# Fitting a nanobody to an XRE-family regulator

A protein surface that mixes hydrocarbon side chains, exposed backbone and charged groups poses a chemical problem: a binder must cover the greasy parts without leaving the polar ones cut off from both water and partners. The target here, an XRE-family transcriptional regulator from Actinomycetota, presents such a surface where its helices give way to loops.

Target sequence, possibly one domain of the protein: MPTRPSQNDPERVSAWAAHRRTVGDNIRRLRISCGLTQEALALQSGVTRNVLLAVEHGRRGLLYERLFDIADALGVPASRLLDSHNESGEGLRTADSGDSAQPL

Starting nanobody: QWQLVESGGGLVQAGGSLRLSCTASGFTEPILGEGWYRQTAGNEREWVAFIASDGLTLYADSVKGRFTISRDNAKNTVYLQMNSLKPEDTAVYYCATRTLGGGIIRRYWGQGTPVTVSS

Predicted structure:
Amino acid sequence: MPTRPSQNDPERVSAWAAHRRTVGDNIRRLRISCGLTQEALALQSGVTRNVLLAVEHGRRGLLYERLFDIADALGVPASRLLDSHNESGEGLRTADSGDSAQPL
Amino acid sequence: QWQLVESGGGLVQAGGSLRLSCTASGFTEPILGEGWYRQTAGNEREWVAFIASDGLTLYADSVKGRFTISRDNAKNTVYLQMNSLKPEDTAVYYCATRTLGGGIIRRYWGQGTPVTVSS
């Protein structure tokens, strides 16, 4: 009988963690590039600041509806939050490490 | 009192180039970023390009390598350099600006500038 893939499968769990890091890094970089605090983005997108913090650090996922809300607040299509490669902004993410490490 | 004025549209042959400009004035709140969108009759506006306040740029896949967004802060003007134009790039092009004031993000649209690319 066919079975559902296990949520405990190490390759599946590792892939999920990688996806969360990609989305979280994209959200954090775009937020900082726009000059937004976590509080301002959370308020506009309808998630709590604590949820946004966890998402940015790759510690939790989002319902896909929330991804669209965050993308709209940032002024980009949601597909750009899923993208694992950015064209011109790659050098900017290291300049903001201090801000991203501290709660606002 | 705010204004967003697009210019630079027109008729051009396929393979040609145009540079669109969007000049902002009268905004009292900090600008978070600017973008270009385009629209054909009967369709929703399609995102084309984005530039953040710190200069980070993003592009739709359909225009990567052909279009370049840039900003001149001294002139409060955002540009879209469109090269290697194709007939499918024909649309009305709109600039958009986003501001943050009192914790609220607001989006403002220009009136649009038509671009026609003939085959």

Residues are numbered sequentially along each chain, without an antibody numbering scheme. All structures and outcomes here are computed predictions, and none has been tested in the laboratory.

In the starting model, the nanobody's CDR2 loop lies against target L30, S33, G75 and V76. CDR3 reaches target L36, Q44, D72 and A73, while the framework meets target P77 and R80. Each variant is made from and compared with the parent sequence, meaning the best design up to that point.

## 1. L56→S

Q: What does L56→S do in the binder's CDR2?

A: Predicted affinity is far lower, so the parent sequence stays. The leucine rests against target L30 and S33, whereas the serine variant cannot be placed reliably on the target. A small polar side chain probably leaves this stretch of helix poorly covered.

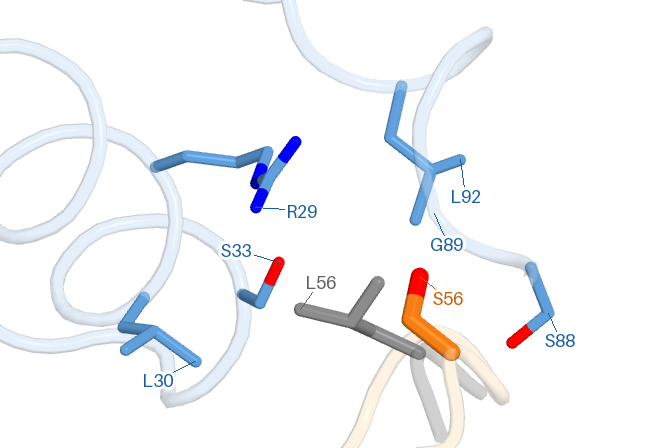
L56→S is laid onto the parent's pose near target L30 and S33, with the old side chain gray, the new one orange and target residues blue. Dashes in these pictures mark polar contacts in a single prediction; only those that persist from model to model count as bonds in the text.

## 2. R98→W

Q: How does the binder fare with R98→W in CDR3?

A: Its predicted affinity is lower, and the change is dropped. Arginine hydrogen-bonds to the backbone of target D72 and A73 and touches G75. With tryptophan, the nanobody binds in a different pose, putting the ring against target P10 and S14. This suggests that a bulky ring suits the original helix end poorly.

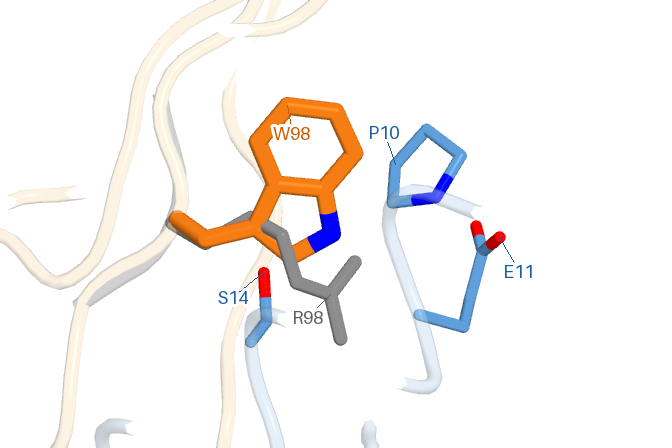
R98→W is shown near target P10, E11 and S14, with the old binder laid onto the new pose.

## 3. I105→L

Q: What follows from I105→L, an exchange of isomers in CDR3?

A: Predicted affinity is lower, so isoleucine remains. Both residues touch target Q44 and A73 and hydrogen-bond to Q44 through their backbone, but leucine loses contact with target L36. Moving the branch one carbon outward seems to spoil the fit.

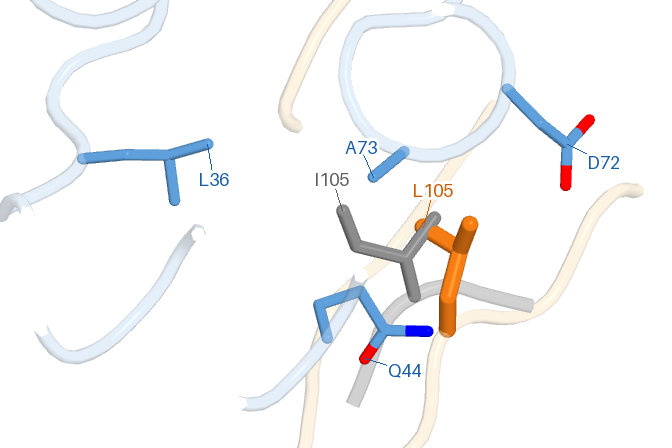
I105→L appears with target L36, Q44, D72 and A73.

## 4. P30→R + I104→R

Q: What is the effect of P30→R + I104→R, in CDR1 and CDR3 respectively?

A: Predicted affinity is higher, and this variant becomes the parent sequence. Binder P30 has no lasting contact, while R30 lies against target G35 and hydrogen-bonds to its backbone. Binder position 104 only grazes target Q44 with either side chain. The new bond is a plausible contributor, since glycine leaves its backbone accessible, but neither change is tested alone.

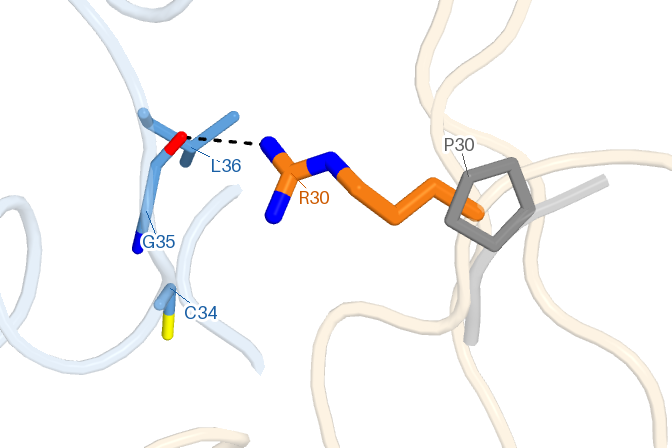
P30→R is shown beside target C34, G35 and L36.

## 5. I105→W

Q: How does I105→W affect the design?

A: It gives a far lower predicted affinity and is discarded. In CDR3, tryptophan keeps the contacts with target L36 and Q44 and touches A73, but the backbone hydrogen bond to Q44 disappears and the pose shifts. Binder L32 leaves target C34, and binder R98 trades its contacts with target L74 for a bond to the D72 backbone. The large ring appears to fit only by displacing its neighbours.

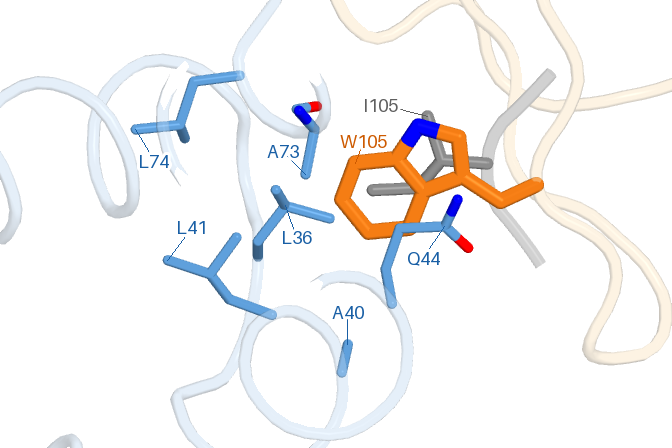
I105→W is drawn among target L36, A40, Q44 and A73.

## 6. S53→R

Q: What happens with S53→R in CDR2?

A: Predicted affinity is higher, so R53 joins the parent sequence. Serine hydrogen-bonds to the backbone of target S33. Arginine bonds to that backbone through its own main chain and also leans against target C34. Its longer side chain may help by covering more of the helix end.

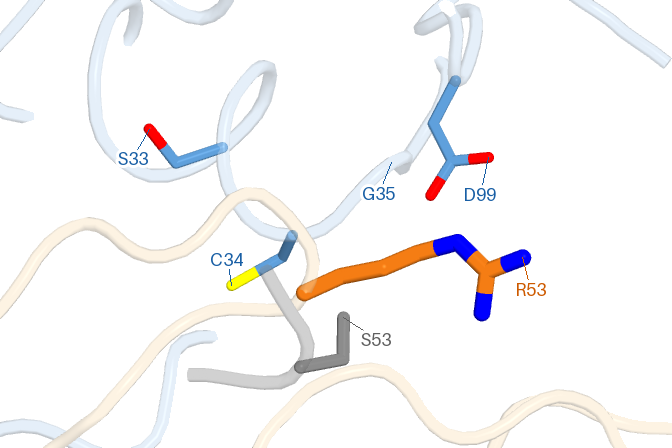
S53→R is shown with target S33, C34 and G35.

## 7. R53→F + R107→E

Q: Where does R53→F + R107→E, spanning CDR2 and CDR3, leave the binder?

A: Predicted affinity is lower, and neither change is kept. Binder F53 preserves arginine's contacts with target S33 and C34. Binder R107 forms a salt bridge with target D72, whereas E107 finds no stable partner. Replacing a positive charge with a negative one near aspartate is the likelier cause, though the pair does not separate the effects.

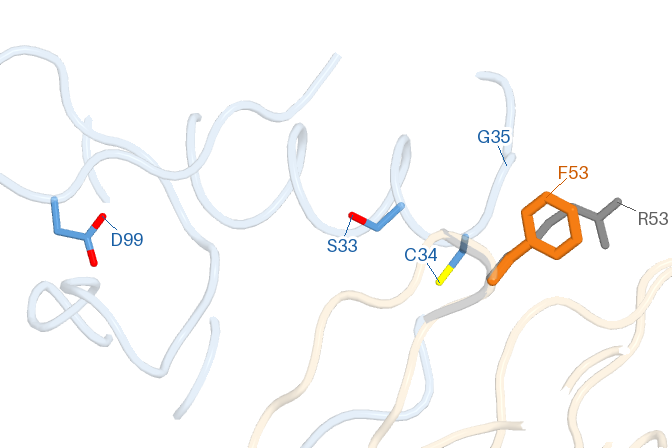
R53→F appears beside target S33, C34 and G35.

## 8. I105→V

Q: What comes of shortening a CDR3 side chain with I105→V?

A: The variant has lower predicted affinity and is set aside. In this parent, isoleucine touches target L36, Q44 and A73. Valine, in a shifted pose, meets only Q44, although it adds a backbone hydrogen bond there. It probably lacks the reach to span the nonpolar patch.

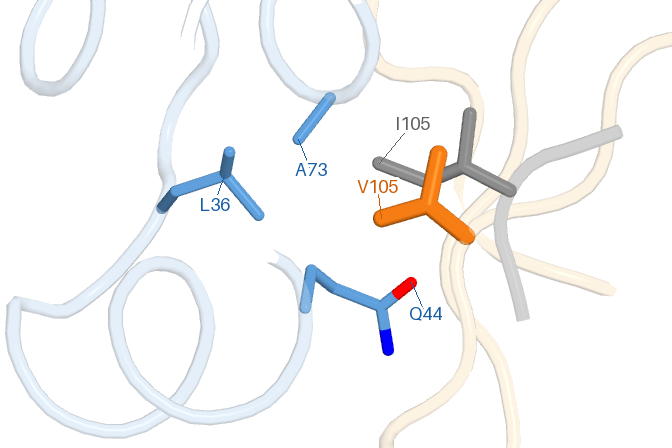
I105→V is drawn with target L36, Q44 and A73.

## 9. A52→Q + R98→W

Q: How does A52→Q + R98→W, in CDR2 and CDR3, compare with the parent?

A: Its predicted affinity is far lower, so the parent stands. Binder A52 sits against target S33 and binder R98 against target G75, but the variant yields no dependable binding arrangement. R98→W is unfavourable alone in an earlier parent. Glutamine may add crowding, but its share is unknown.

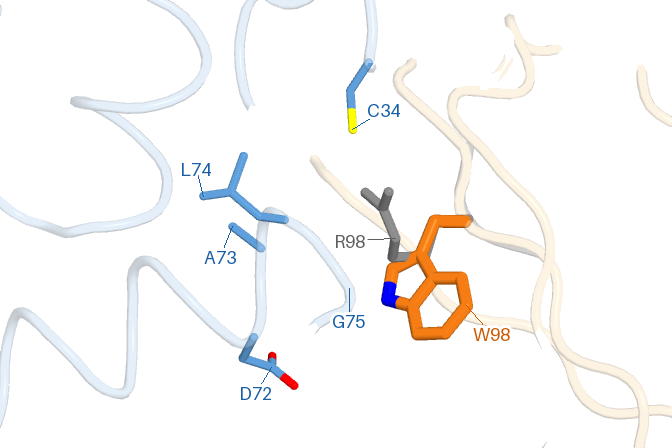
R98→W is laid onto the parent's pose near target D72, A73, L74 and G75.

## 10. F50→L

Q: What does F50→L do in CDR2?

A: Predicted affinity is about the same, and the parent keeps phenylalanine. The ring touches target L30, G75 and V76, while leucine reaches only G75. Meanwhile, binder L58 picks up target L30, and binder W47 gains a hydrogen bond to the target G75 backbone. These neighbours may make up for the smaller hydrophobic side chain.

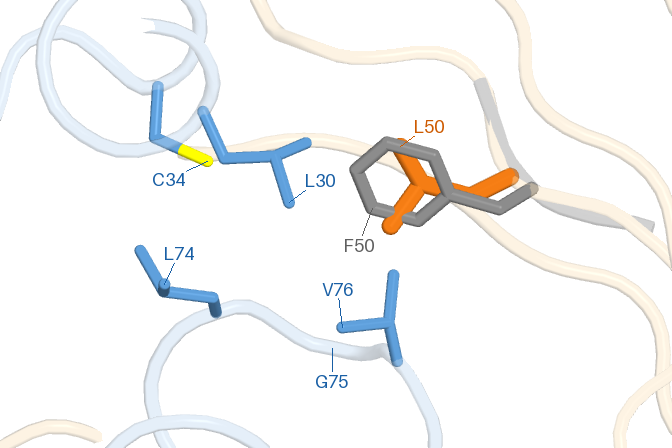
F50→L is shown among target L30, G75 and V76.

## 11. F50→W

Q: And what does F50→W do at the same position?

A: Predicted affinity is far lower, and the change is rejected. Phenylalanine's fit against target L30, G75 and V76 gives way to a complex that cannot be modelled with confidence. The larger ring system may simply need more room than this spot offers.

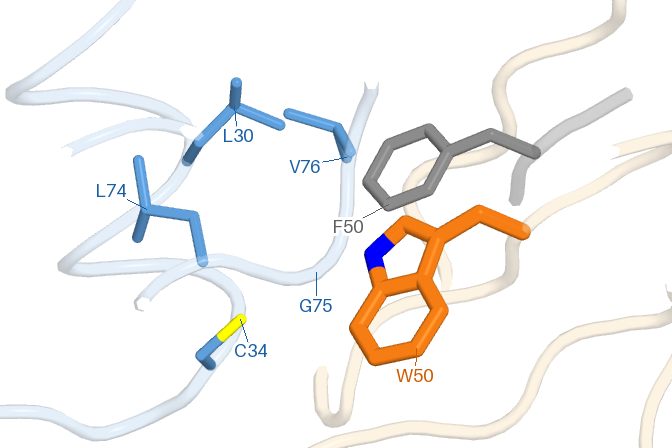
F50→W appears with target L30, C34, G75 and V76.

## 12. L56→Q

Q: What results from L56→Q in CDR2?

A: Predicted affinity is far lower, so leucine stays. In this parent it touches target S33 and L92. Glutamine retains only S33, although binder L58 gains contact with target L30. Together with the serine result, this suggests that position 56 needs nonpolar surface and that length alone is insufficient.

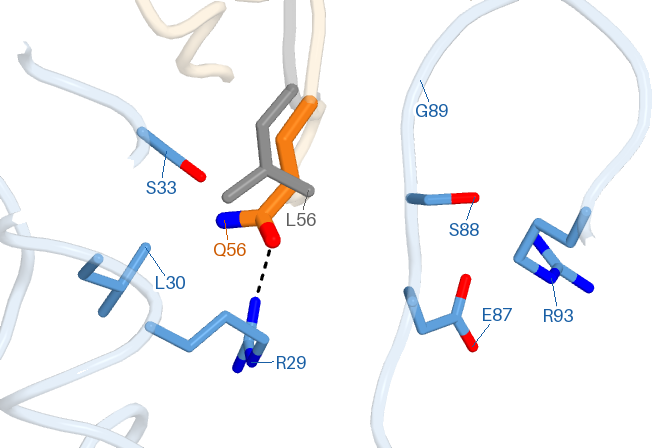
L56→Q is drawn near target R29, L30 and S33.

## 13. F50→Y + A52→V

Q: How does the binder respond to F50→Y + A52→V, both in CDR2?

A: Its predicted affinity is far lower, and both changes are dropped. In the parent, binder F50 meets target L30, G75 and V76, and binder A52 meets target S33. The variant has no trustworthy pose. Both changes add bulk where the proteins already touch, but this pair cannot show which matters more.

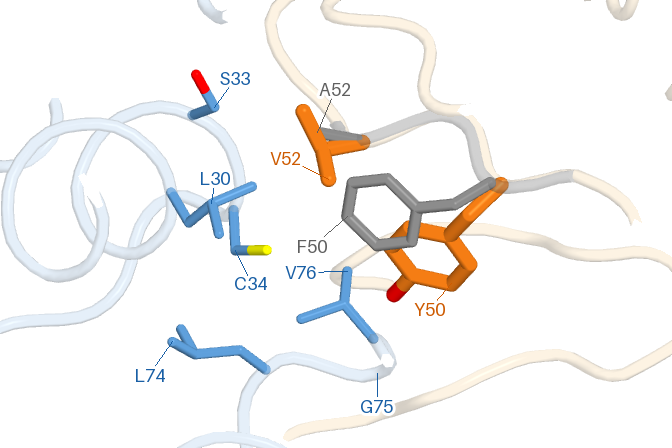
F50→Y + A52→V is laid onto the parent's pose near target L30, S33, G75 and V76.

## 14. R30→Y

Q: What is the effect of R30→Y in CDR1?

A: Predicted affinity is essentially unchanged, so arginine is retained. Both residues hydrogen-bond to the backbone of target G35. Tyrosine also rests against that glycine, and binder L56 gains contact with target G91. The tie suggests that reaching the backbone with a hydrogen-bond donor matters more here than positive charge.

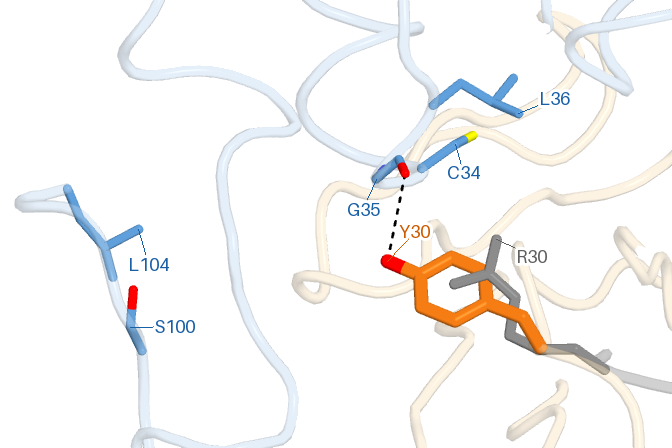
R30→Y is shown beside target C34, G35 and L36.

## 15. F50→Y

Q: What does F50→Y do on its own?

A: Predicted affinity is far lower, and phenylalanine stays. Tyrosine gives up target L30, G75 and V76 for C34. The pose shifts, and the backbone of binder Y59 loses its hydrogen bond to target R80. The added hydroxyl is probably hard to accommodate in a snug, mostly nonpolar space. This change could account for the outcome of variant 13 without any contribution from A52→V.

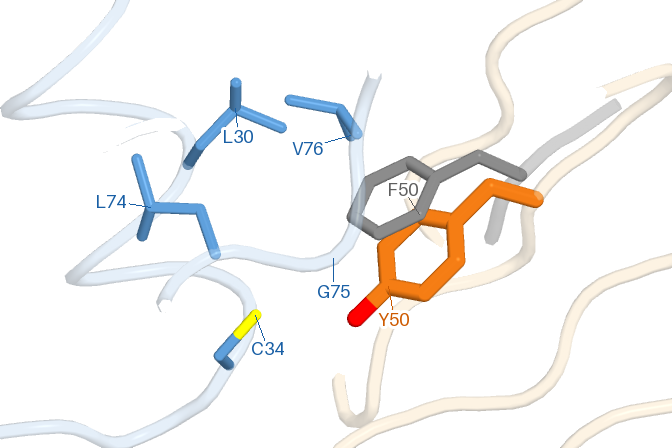
F50→Y is drawn among target L30, C34, G75 and V76.

## 16. F50→Y + R98→K

Q: What happens with F50→Y + R98→K, in CDR2 and CDR3?

A: The pair has far lower predicted affinity and is not carried forward. In the parent, binder F50 and R98 both touch target G75, with F50 also covering L30 and V76. No reliable complex emerges for the variant. Because tyrosine is so costly alone, the result says little about lysine.

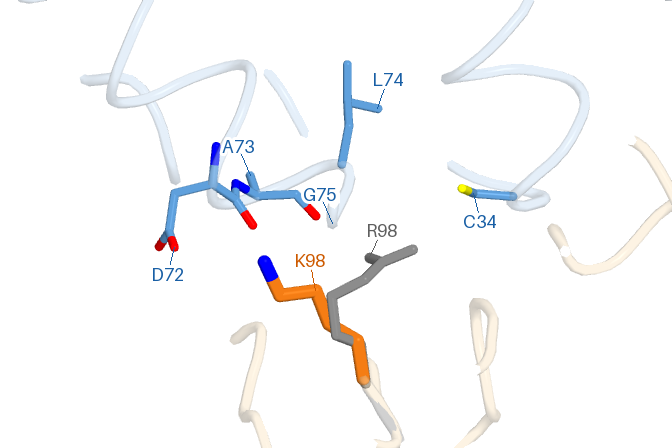
R98→K is laid onto the parent's pose beside target D72, A73, L74 and G75.

## 17. R98→N

Q: How does R98→N in CDR3 turn out?

A: Predicted affinity is higher, and the variant becomes the parent sequence. In the preceding parent, arginine only touches target G75. Asparagine hydrogen-bonds to the backbone of target D72 and A73, as arginine does in the starting design. The pose shifts, and binder L32 loses contact with target C34. Helix ends expose carbonyl groups, which a short amide may satisfy with less loss of flexibility than arginine.

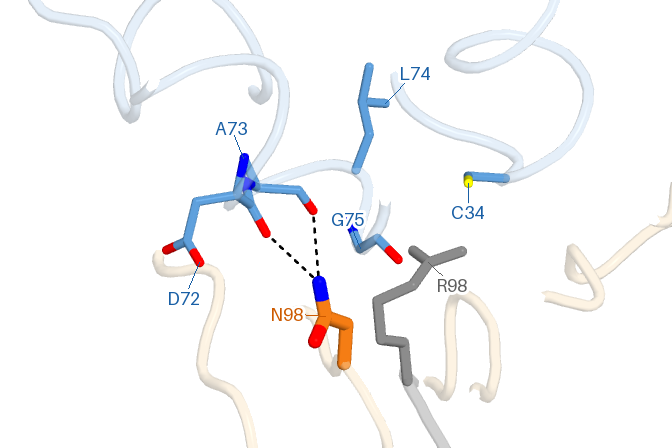
R98→N appears with target D72, A73, L74 and G75.

## The resulting design

Variant 17 ranks best, carrying P30→R + S53→R + R98→N + I104→R. Its predicted affinity is far higher than that of the start, and its interface is modelled with confidence.

Final nanobody: QWQLVESGGGLVQAGGSLRLSCTASGFTERILGEGWYRQTAGNEREWVAFIARDGLTLYADSVKGRFTISRDNAKNTVYLQMNSLKPEDTAVYYCATNTLGGGRIRRYWGQGTPVTVSS

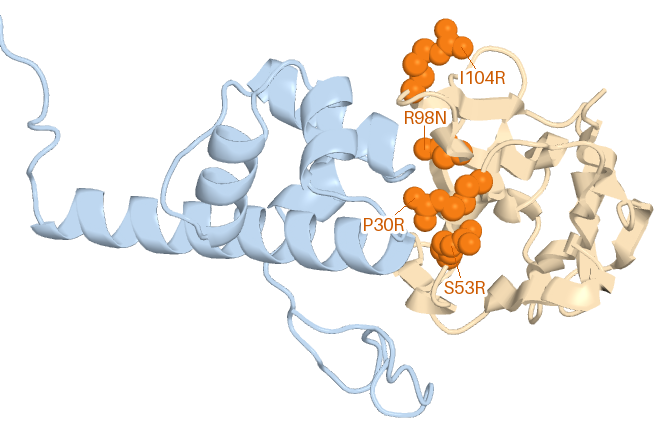
The whole final complex shows the target in pale blue and the binder in pale orange, with side chains that differ from the start as orange spheres.

## What this target wants from a binder

The predictions favour closely fitted hydrophobic side chains at binder positions 50, 56 and 105. Position 50 takes phenylalanine or leucine against target G75. Position 56 prefers leucine beside target S33 and L92, and position 105 prefers isoleucine across target L36, Q44 and A73.

Around these, the models favour hydrogen bonds to exposed target backbone. Arginine or tyrosine at binder position 30 reaches target G35, and asparagine at 98 meets target D72 and A73. Binder R53 and D54 bond through their main chain to target S33, with R53 also covering target C34. A positive residue at binder position 107 seems worth keeping near target D72, though the evidence comes from a paired change. Binder W47, Y59 and D61 engage target R80 but are never varied, and the value of binder R104 is unresolved.

The predictions argue against tyrosine or tryptophan at binder position 50, polar residues at 56, and tryptophan at 98 or 105. Even leucine and valine give lower predicted affinity at 105, so shape appears to count there as much as hydrophobicity.